Scientist: The target is a protein-tyrosine-phosphatase from unclassified Elusimicrobiota, possibly just one domain. The site consists mostly of loops.

Target sequence: MSFARRVLFVCTGNVCRSAMAEQLLRRLAAVRGLGLETRSCGTAAESYFEVPPVVSRLLASRGVPPFAHTARLVTRESLRWADLVLAMTAAHVEHLVEKYPEFGDKVRLLREQAGFGEQDVADPMGRPDEAFAACLSSIEESIEALIRNGFMPPAPEMR

Starting minibinder, 86 residues: MTKKEEYEEELDEVKEMYEEIKEELSKFDDEETEEILKEFKEKFEDKMKKAKKAIKNGDNDAFLRAYFAMEYLLQDYKDKLKRRLQ

Co-folded model of the target and the binder:
Amino acid sequence: MSFARRVLFVCTGNVCRSAMAEQLLRRLAAVRGLGLETRSCGTAAESYFEVPPVVSRLLASRGVPPFAHTARLVTRESLRWADLVLAMTAAHVEHLVEKYPEFGDKVRLLREQAGFGEQDVADPMGRPDEAFAACLSSIEESIEALIRNGFMPPAPEMR
Amino acid sequence: MTKKEEYEEELDEVKEMYEEIKEELSKFDDEETEEILKEFKEKFEDKMKKAKKAIKNGDNDAFLRAYFAMEYLLQDYKDKLKRRLQ
Repeated sequence: MSFARRVLFVCTGNVCRSAMAEQLLRRLAAVRGLGLETRSCGTAAESYFEVPPVVSRLLASRGVPPFAHTARLVTRESLRWADLVLAMTAAHVEHLVEKYPEFGDKVRLLREQAGFGEQDVADPMGRPDEAFAACLSSIEESIEALIRNGFMPPAPEMR
Repeated sequence: MTKKEEYEEELDEVKEMYEEIKEELSKFDDEETEEILKEFKEKFEDKMKKAKKAIKNGDNDAFLRAYFAMEYLLQDYKDKLKRRLQ
């Protein structure tokens, strides 16, 4: 029996980095039959924040179909829902642990959890499209590594 | 320097950028740009008020959220301006 695994991605605005990660993992989970559920939120999201068109284009090039997305502020309820919280930067991790210490055990830095050390996924907003492409590539690399070695689809049960 | 003084300096910087983008957008006189400018002013000034209130109340989290929203708005409307200039 595989476990359903609830993964929450966190960035600041919830319209680029964490939205990319959510949509990419959702697509991969559907295509590969992984028993994962995924959501995303932001530490300072406002509901009127919009996903930049470049993000949707880049995700489409990875086979992610058109998606609806509303930027959402992180809440205790969203953190409680998650089995694993993957934050884009060390500053996000520090913020979440400081504000929500009861959930600190499940909050991890995405790149570190994926095996790339203490590396941030930098905010591409305000930079050329190439920065968005590099951002998505870093997130994709991290998610692929996590599927293989890290947050893992449900591990075989030890009996 | 105190945290309050640091926040106030950060607000001065974003306000300067706000005024620059607002000035550049105001150089266009079409109805679409007038609506964009109105939205920009309403959203940005709302967050500036919230940031100043957060400083007064010592609410660091509220400050950082308002500050990020102002940075988002600056970048969003800077991108809109850039497309007009191309």

How are substitutions judged?

Colleague: Each trial is compared with the template, the best design so far. All structures and outcomes here are computed rather than measured.

Scientist: After K47S, D61E, A69M and Q75I, does binding go down?

Colleague: Yes, predicted binding drops sharply. The template's Lys47 and Asp61 form salt bridges with target Glu46 and Lys99. The variant has no reliable pose, and no single substitution can be blamed.

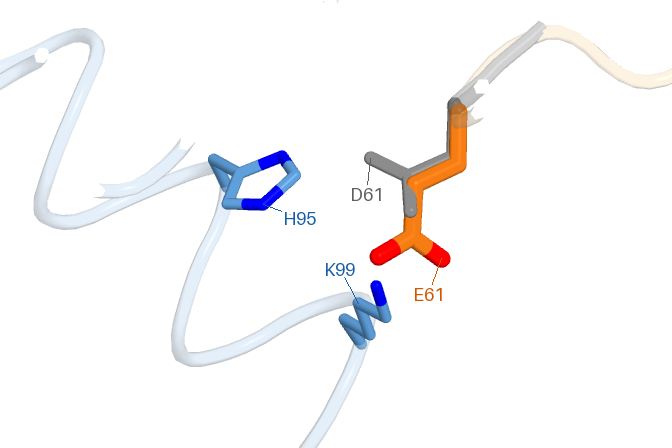
D61E overlaid on the template's pose, with the old side chain gray, the new orange, and target His95 and Lys99 blue. In every panel, a dashed line is a polar contact in that particular model; only those that persist from model to model count as bonds in the text.

Scientist: Assess whether R65E, A69E, L73F and Q75S damage binding.

Colleague: They do; modelled binding suffers badly. The template's Arg65 rests against target Ala44, and its Gln75 against target Met125 and Gly126. The variant's placement is too uncertain to show new contacts.

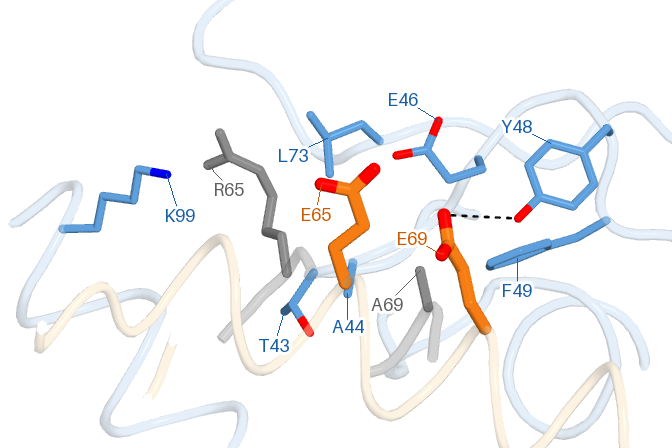
R65E and A69E with target Ala44, Glu46, Phe49 and Lys99.

Scientist: Does D61F give better affinity than the template?

Colleague: No, far poorer predicted affinity. Phenylalanine cannot form Asp61's salt bridge to target Lys99, which may explain why no dependable pose emerges.

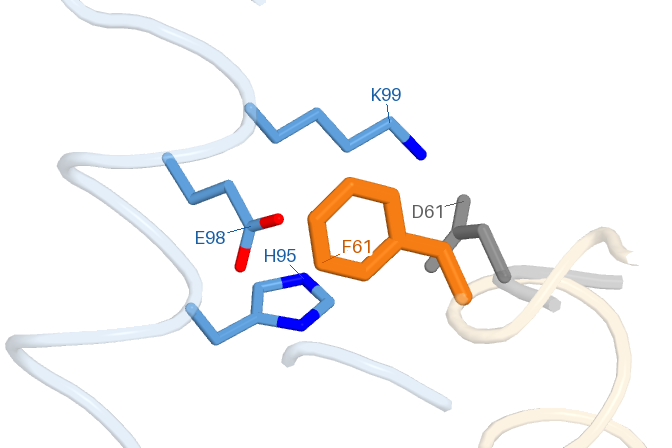
D61F with target His95, Glu98 and Lys99.

Scientist: With K47Q, R65E, L73N and Q75M, does binding fall?

Colleague: Yes, it is predicted to fall steeply. The charge that pairs with target Glu46 is removed, but with four substitutions and no trustworthy pose, the cause stays open.

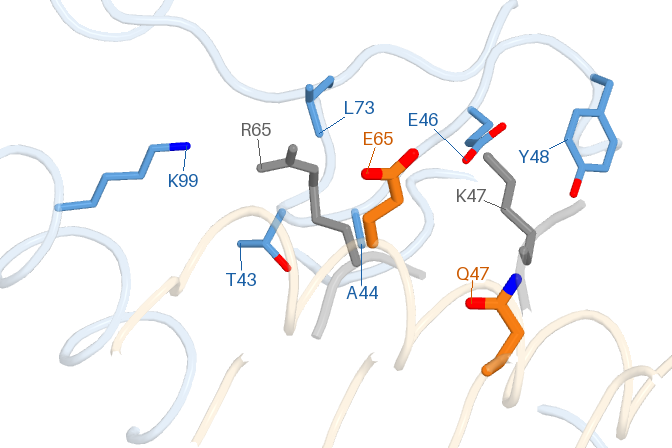
R65E and K47Q with target Ala44, Glu46, Tyr48 and Lys99.

Scientist: Do K47E, R65G, A69I and Y72W harm binding?

Colleague: They do; computed binding suffers greatly. The template's Tyr72 lies against target Phe49 and Met125 and hydrogen-bonds to the backbone of target Glu50. The variant cannot be placed reliably, so whether tryptophan could do likewise is unknown.

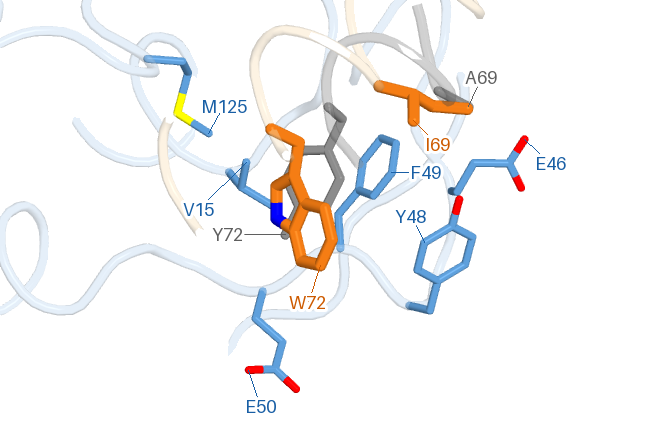
Y72W and A69I with target Tyr48, Phe49, Glu50 and Met125.

Scientist: Does Q75V improve on the template's affinity?

Colleague: Yes, predicted affinity is better. Like glutamine, valine on the binder's third helix contacts target Met125 and Gly126, and binder Phe68 now reaches that methionine too. A compact nonpolar side chain plausibly suits this greasy patch. Q75V enters the template.

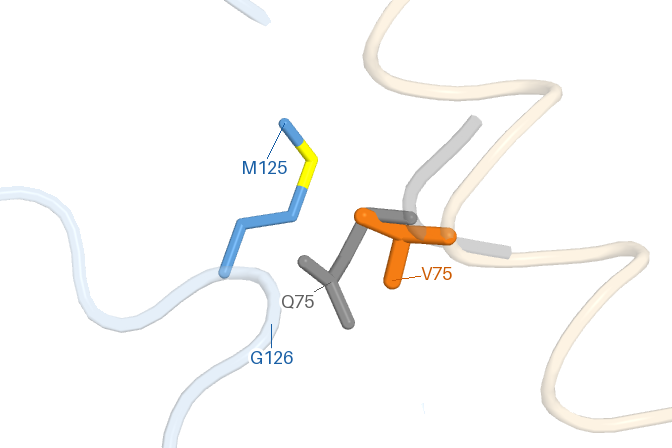
Q75V with target Met125 and Gly126.

Scientist: After K43I, K47W, R65W and F68T, does binding weaken?

Colleague: Yes, predicted binding is far weaker. The template's Phe68 nestles among target Thr12, Gly13, Ala44, Phe49 and Met125. Losing that ring could matter, as could adding bulky tryptophans, but no credible pose shows the effects.

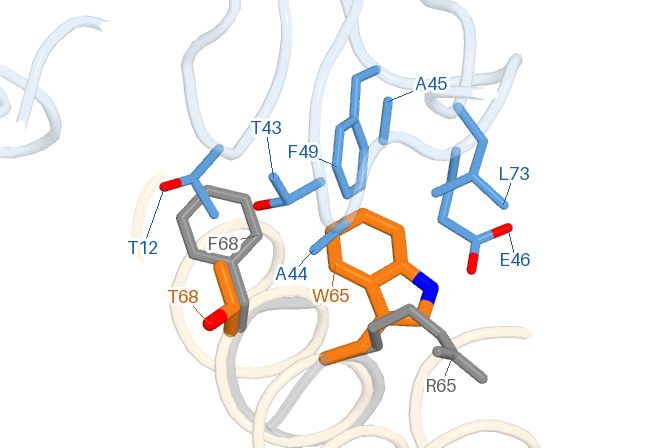
F68T and R65W overlaid on the template's pose, with target Thr12, Ala44 and Phe49.

Scientist: Assess whether K43L damages binding.

Colleague: It doesn't; modelled binding is about stable. Lysine and leucine at this second-helix position both lean on target Tyr48, suggesting that the contact needs hydrocarbon more than charge. The template keeps Lys43.

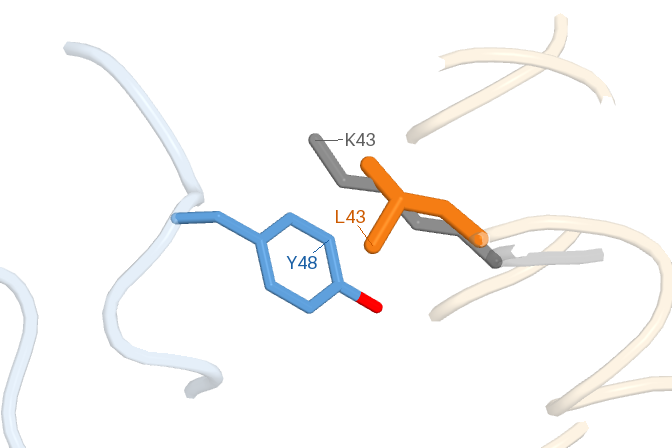
K43L with target Tyr48.

Scientist: Do R65Q, A69S, E71D and L73R raise affinity?

Colleague: No, expected affinity is much poorer. The template's Ala69 and Leu73 touch target Phe49 and Tyr48, respectively. Polar replacements may suit those rings less, though the pose is uncertain and no substitution is isolated.

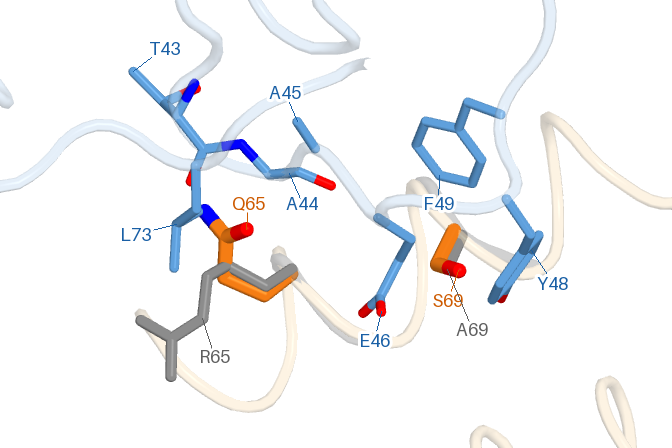
R65Q and A69S overlaid on the template's pose, with target Ala44, Tyr48 and Phe49.

Scientist: After F68Y, does binding go down?

Colleague: No, predicted binding stays roughly level. Tyrosine keeps phenylalanine's contacts with target Thr12, Gly13, Ala44, Phe49 and Met125, so the added hydroxyl seems tolerated. Phe68 remains in the template.

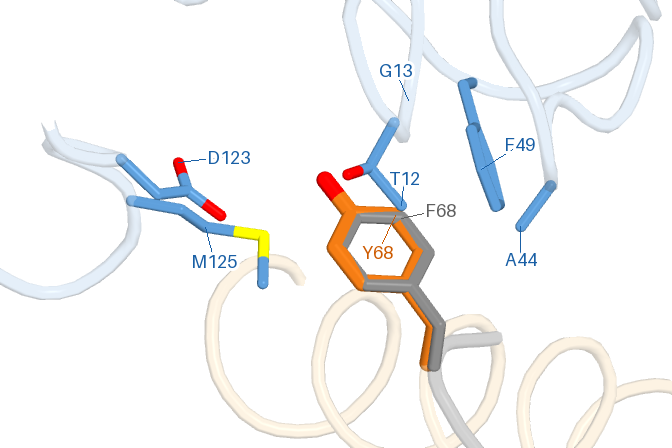
F68Y with target Thr12, Gly13, Ala44, Phe49 and Met125.

Scientist: Assess whether K47N, D61N, A69S and Y72I hurt binding.

Colleague: They do; computed binding suffers heavily, with no settled pose. They remove the charges facing target Glu46 and Lys99, plus the tyrosine bonded to the target's Glu50 backbone. Any of these losses might contribute.

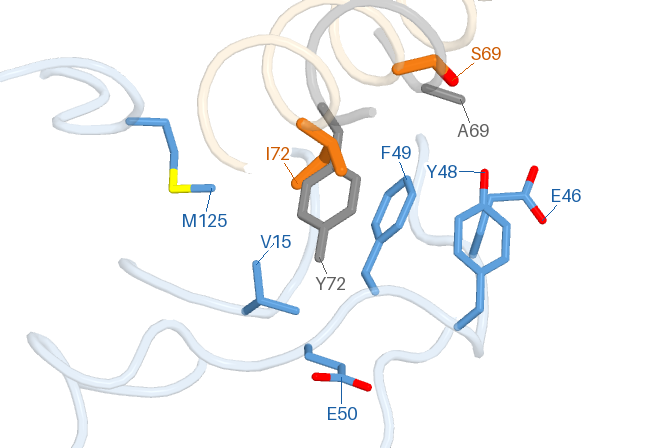
Y72I and A69S with target Phe49, Glu50 and Met125.

Scientist: Do K43Q, K47L, F68Y and E71N give better affinity?

Colleague: No, far poorer predicted affinity, and no reliable placement. Since F68Y alone is tolerated, suspicion falls on the other substitutions or the combination. The template's Lys43 and Lys47 meet target Tyr48 and Glu46, while its Glu71 only grazes target Met125.

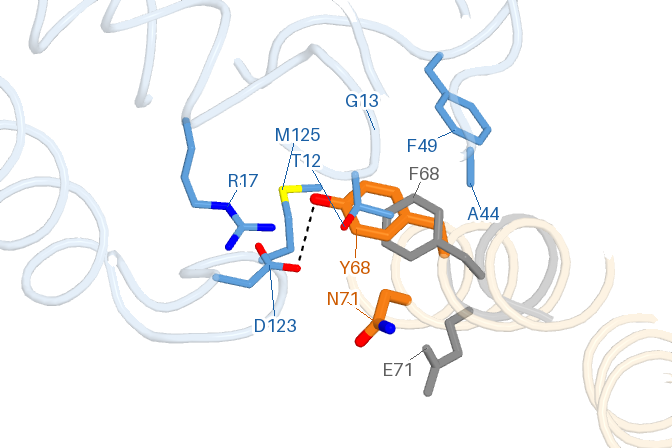
F68Y and E71N with target Thr12, Phe49, Asp123 and Met125.

Scientist: Does binding drop after F68L?

Colleague: Yes, modelled binding drops a long way. Leucine still touches target Thr12 and Ala44 but misses Gly13, Phe49 and Met125, and binder Ala69 also loses target Phe49. Apparently hydrophobicity alone cannot replace a broad, flat ring.

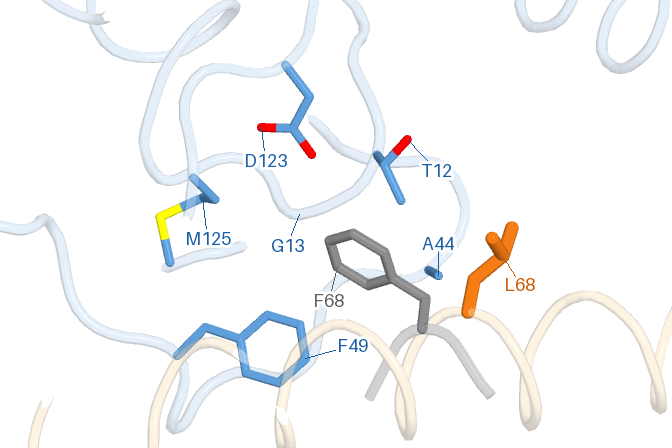
F68L with target Thr12, Gly13, Ala44, Phe49 and Met125.

Scientist: Assess whether K47E damages binding.

Colleague: It doesn't; predicted binding improves. This second-helix position gives up its salt bridge with target Glu46 and puts a like charge nearby. However, Glu47 hydrogen-bonds to target Tyr48, and binder Tyr72 gains contact with that same residue. Those gains presumably outweigh the repulsion. K47E joins the template.

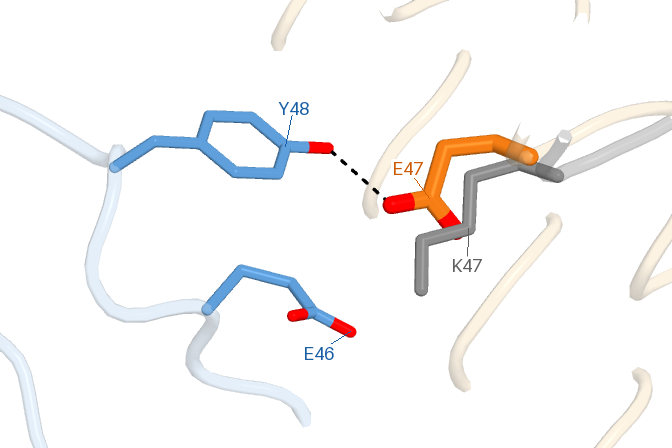
K47E with target Glu46 and Tyr48.

Scientist: Does F68T give better affinity than this template?

Colleague: No, computed affinity is far poorer. Of the ring's partners, threonine keeps only target Ala44, and binder Tyr72 loses target Tyr48. Threonine is probably too small to span these loops.

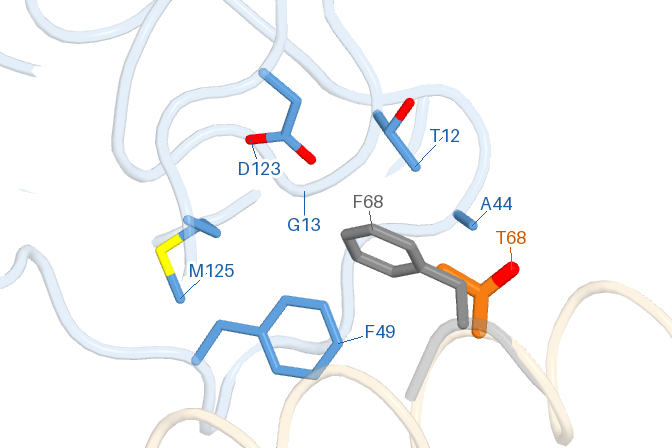
F68T with target Thr12, Gly13, Ala44, Phe49 and Met125.

Scientist: After E39K, K43L, D46M and D61E, does binding go down?

Colleague: No, predicted binding goes up instead. Binder position 39 has no consistent contact before or after, Leu43 keeps target Tyr48, and Met46 just brushes that ring. The longer Glu61 retains the salt bridge to target Lys99 and adds packing against it.

Elsewhere, binder Glu47 settles against target Tyr48, and binder Arg65 is no longer close to the like-charged target Lys99. Binder Lys80 gains a salt bridge with target Glu50, though binder Asp76 brings a negative charge near it. No substitution earns sole credit, and all four enter the template.

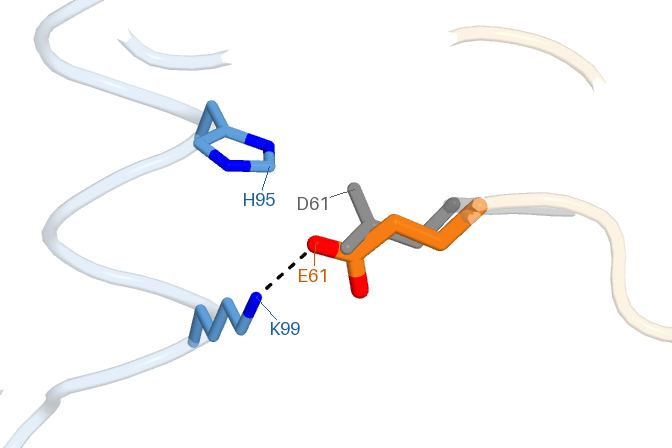
D61E with target His95 and Lys99.

Scientist: Assess whether the reversal E61D damages binding.

Colleague: It doesn't; modelled binding holds about steady. Aspartate keeps the salt bridge to target Lys99 without the packing, and binder Arg65 again lies near that lysine. This suggests that charge matters more than length here, and that D61E alone does not explain the previous gain. The template keeps Glu61.

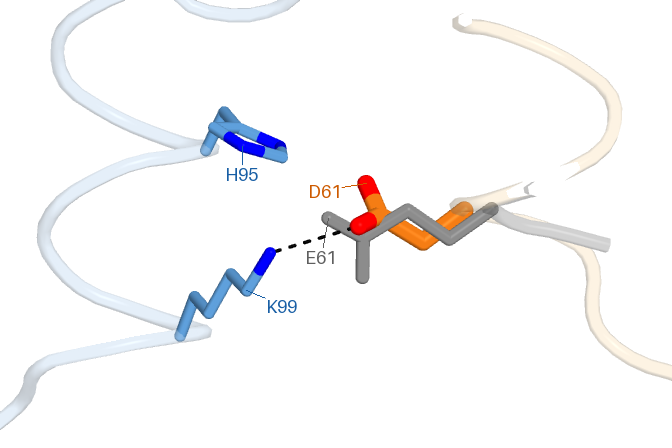
E61D with target His95 and Lys99.

Scientist: Do E47M, K50Q, F68V and Y72E improve affinity?

Colleague: No, predicted affinity is much poorer. They remove the binder's rings at 68 and 72, its Glu47 hydrogen bond to target Tyr48, and its Lys50 salt bridge to target Glu46. No convincing pose remains, and the effects cannot be separated.

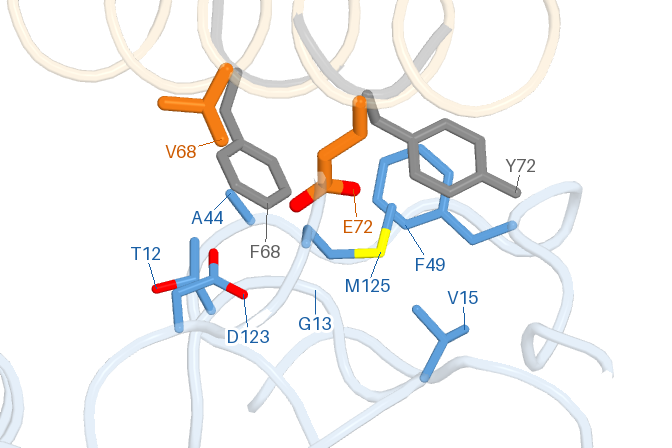
Y72E and F68V overlaid on the template's pose, with target Thr12, Ala44, Phe49 and Met125.

Scientist: Which design is best overall?

Colleague: The one carrying E39K, K43L, D46M, K47E, D61E and Q75V. It is predicted to bind far better than the start, with a confidently modelled interface.

Its sequence: MTKKEEYEEELDEVKEMYEEIKEELSKFDDEETEEILKKFKELFEMEMKKAKKAIKNGDNEAFLRAYFAMEYLLVDYKDKLKRRLQ

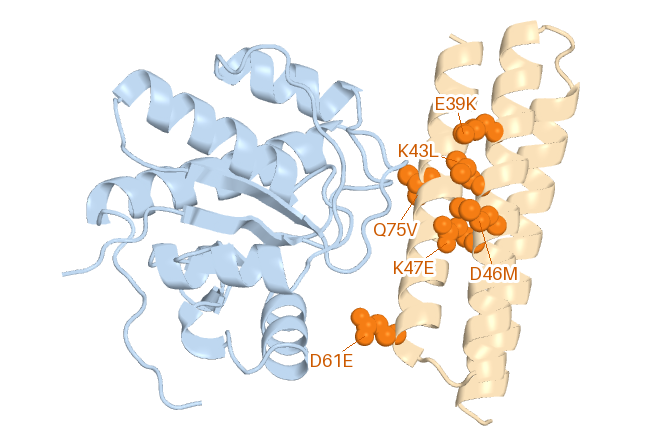
The final complex, with the target pale blue, the binder pale orange and side chains that differ from the start as orange spheres.

Scientist: What does this target want from a binder?

Colleague: The predictions favor an aromatic ring at binder position 68, phenylalanine or tyrosine, against target Thr12, Gly13, Ala44 and Phe49. They prefer valine to glutamine at 75, beside target Met125 and Gly126, and glutamate to lysine at 47, hydrogen-bonded to target Tyr48. At 61, either acidic side chain serves for target Lys99, and at 43, leucine or lysine can lie against target Tyr48.

The favored binder also sets Ala69 and Tyr72 against target Phe49, Leu73 against target Tyr48, and Arg65 against target Ala44 and Leu73. Its Lys50 and Lys80 pair with target Glu46 and Glu50. None of these binder positions is changed alone, so their requirements are less certain.

The clearest things to avoid are leucine or threonine at 68 and phenylalanine at 61. Replacing several interface residues at once is also usually predicted to cost a great deal of binding.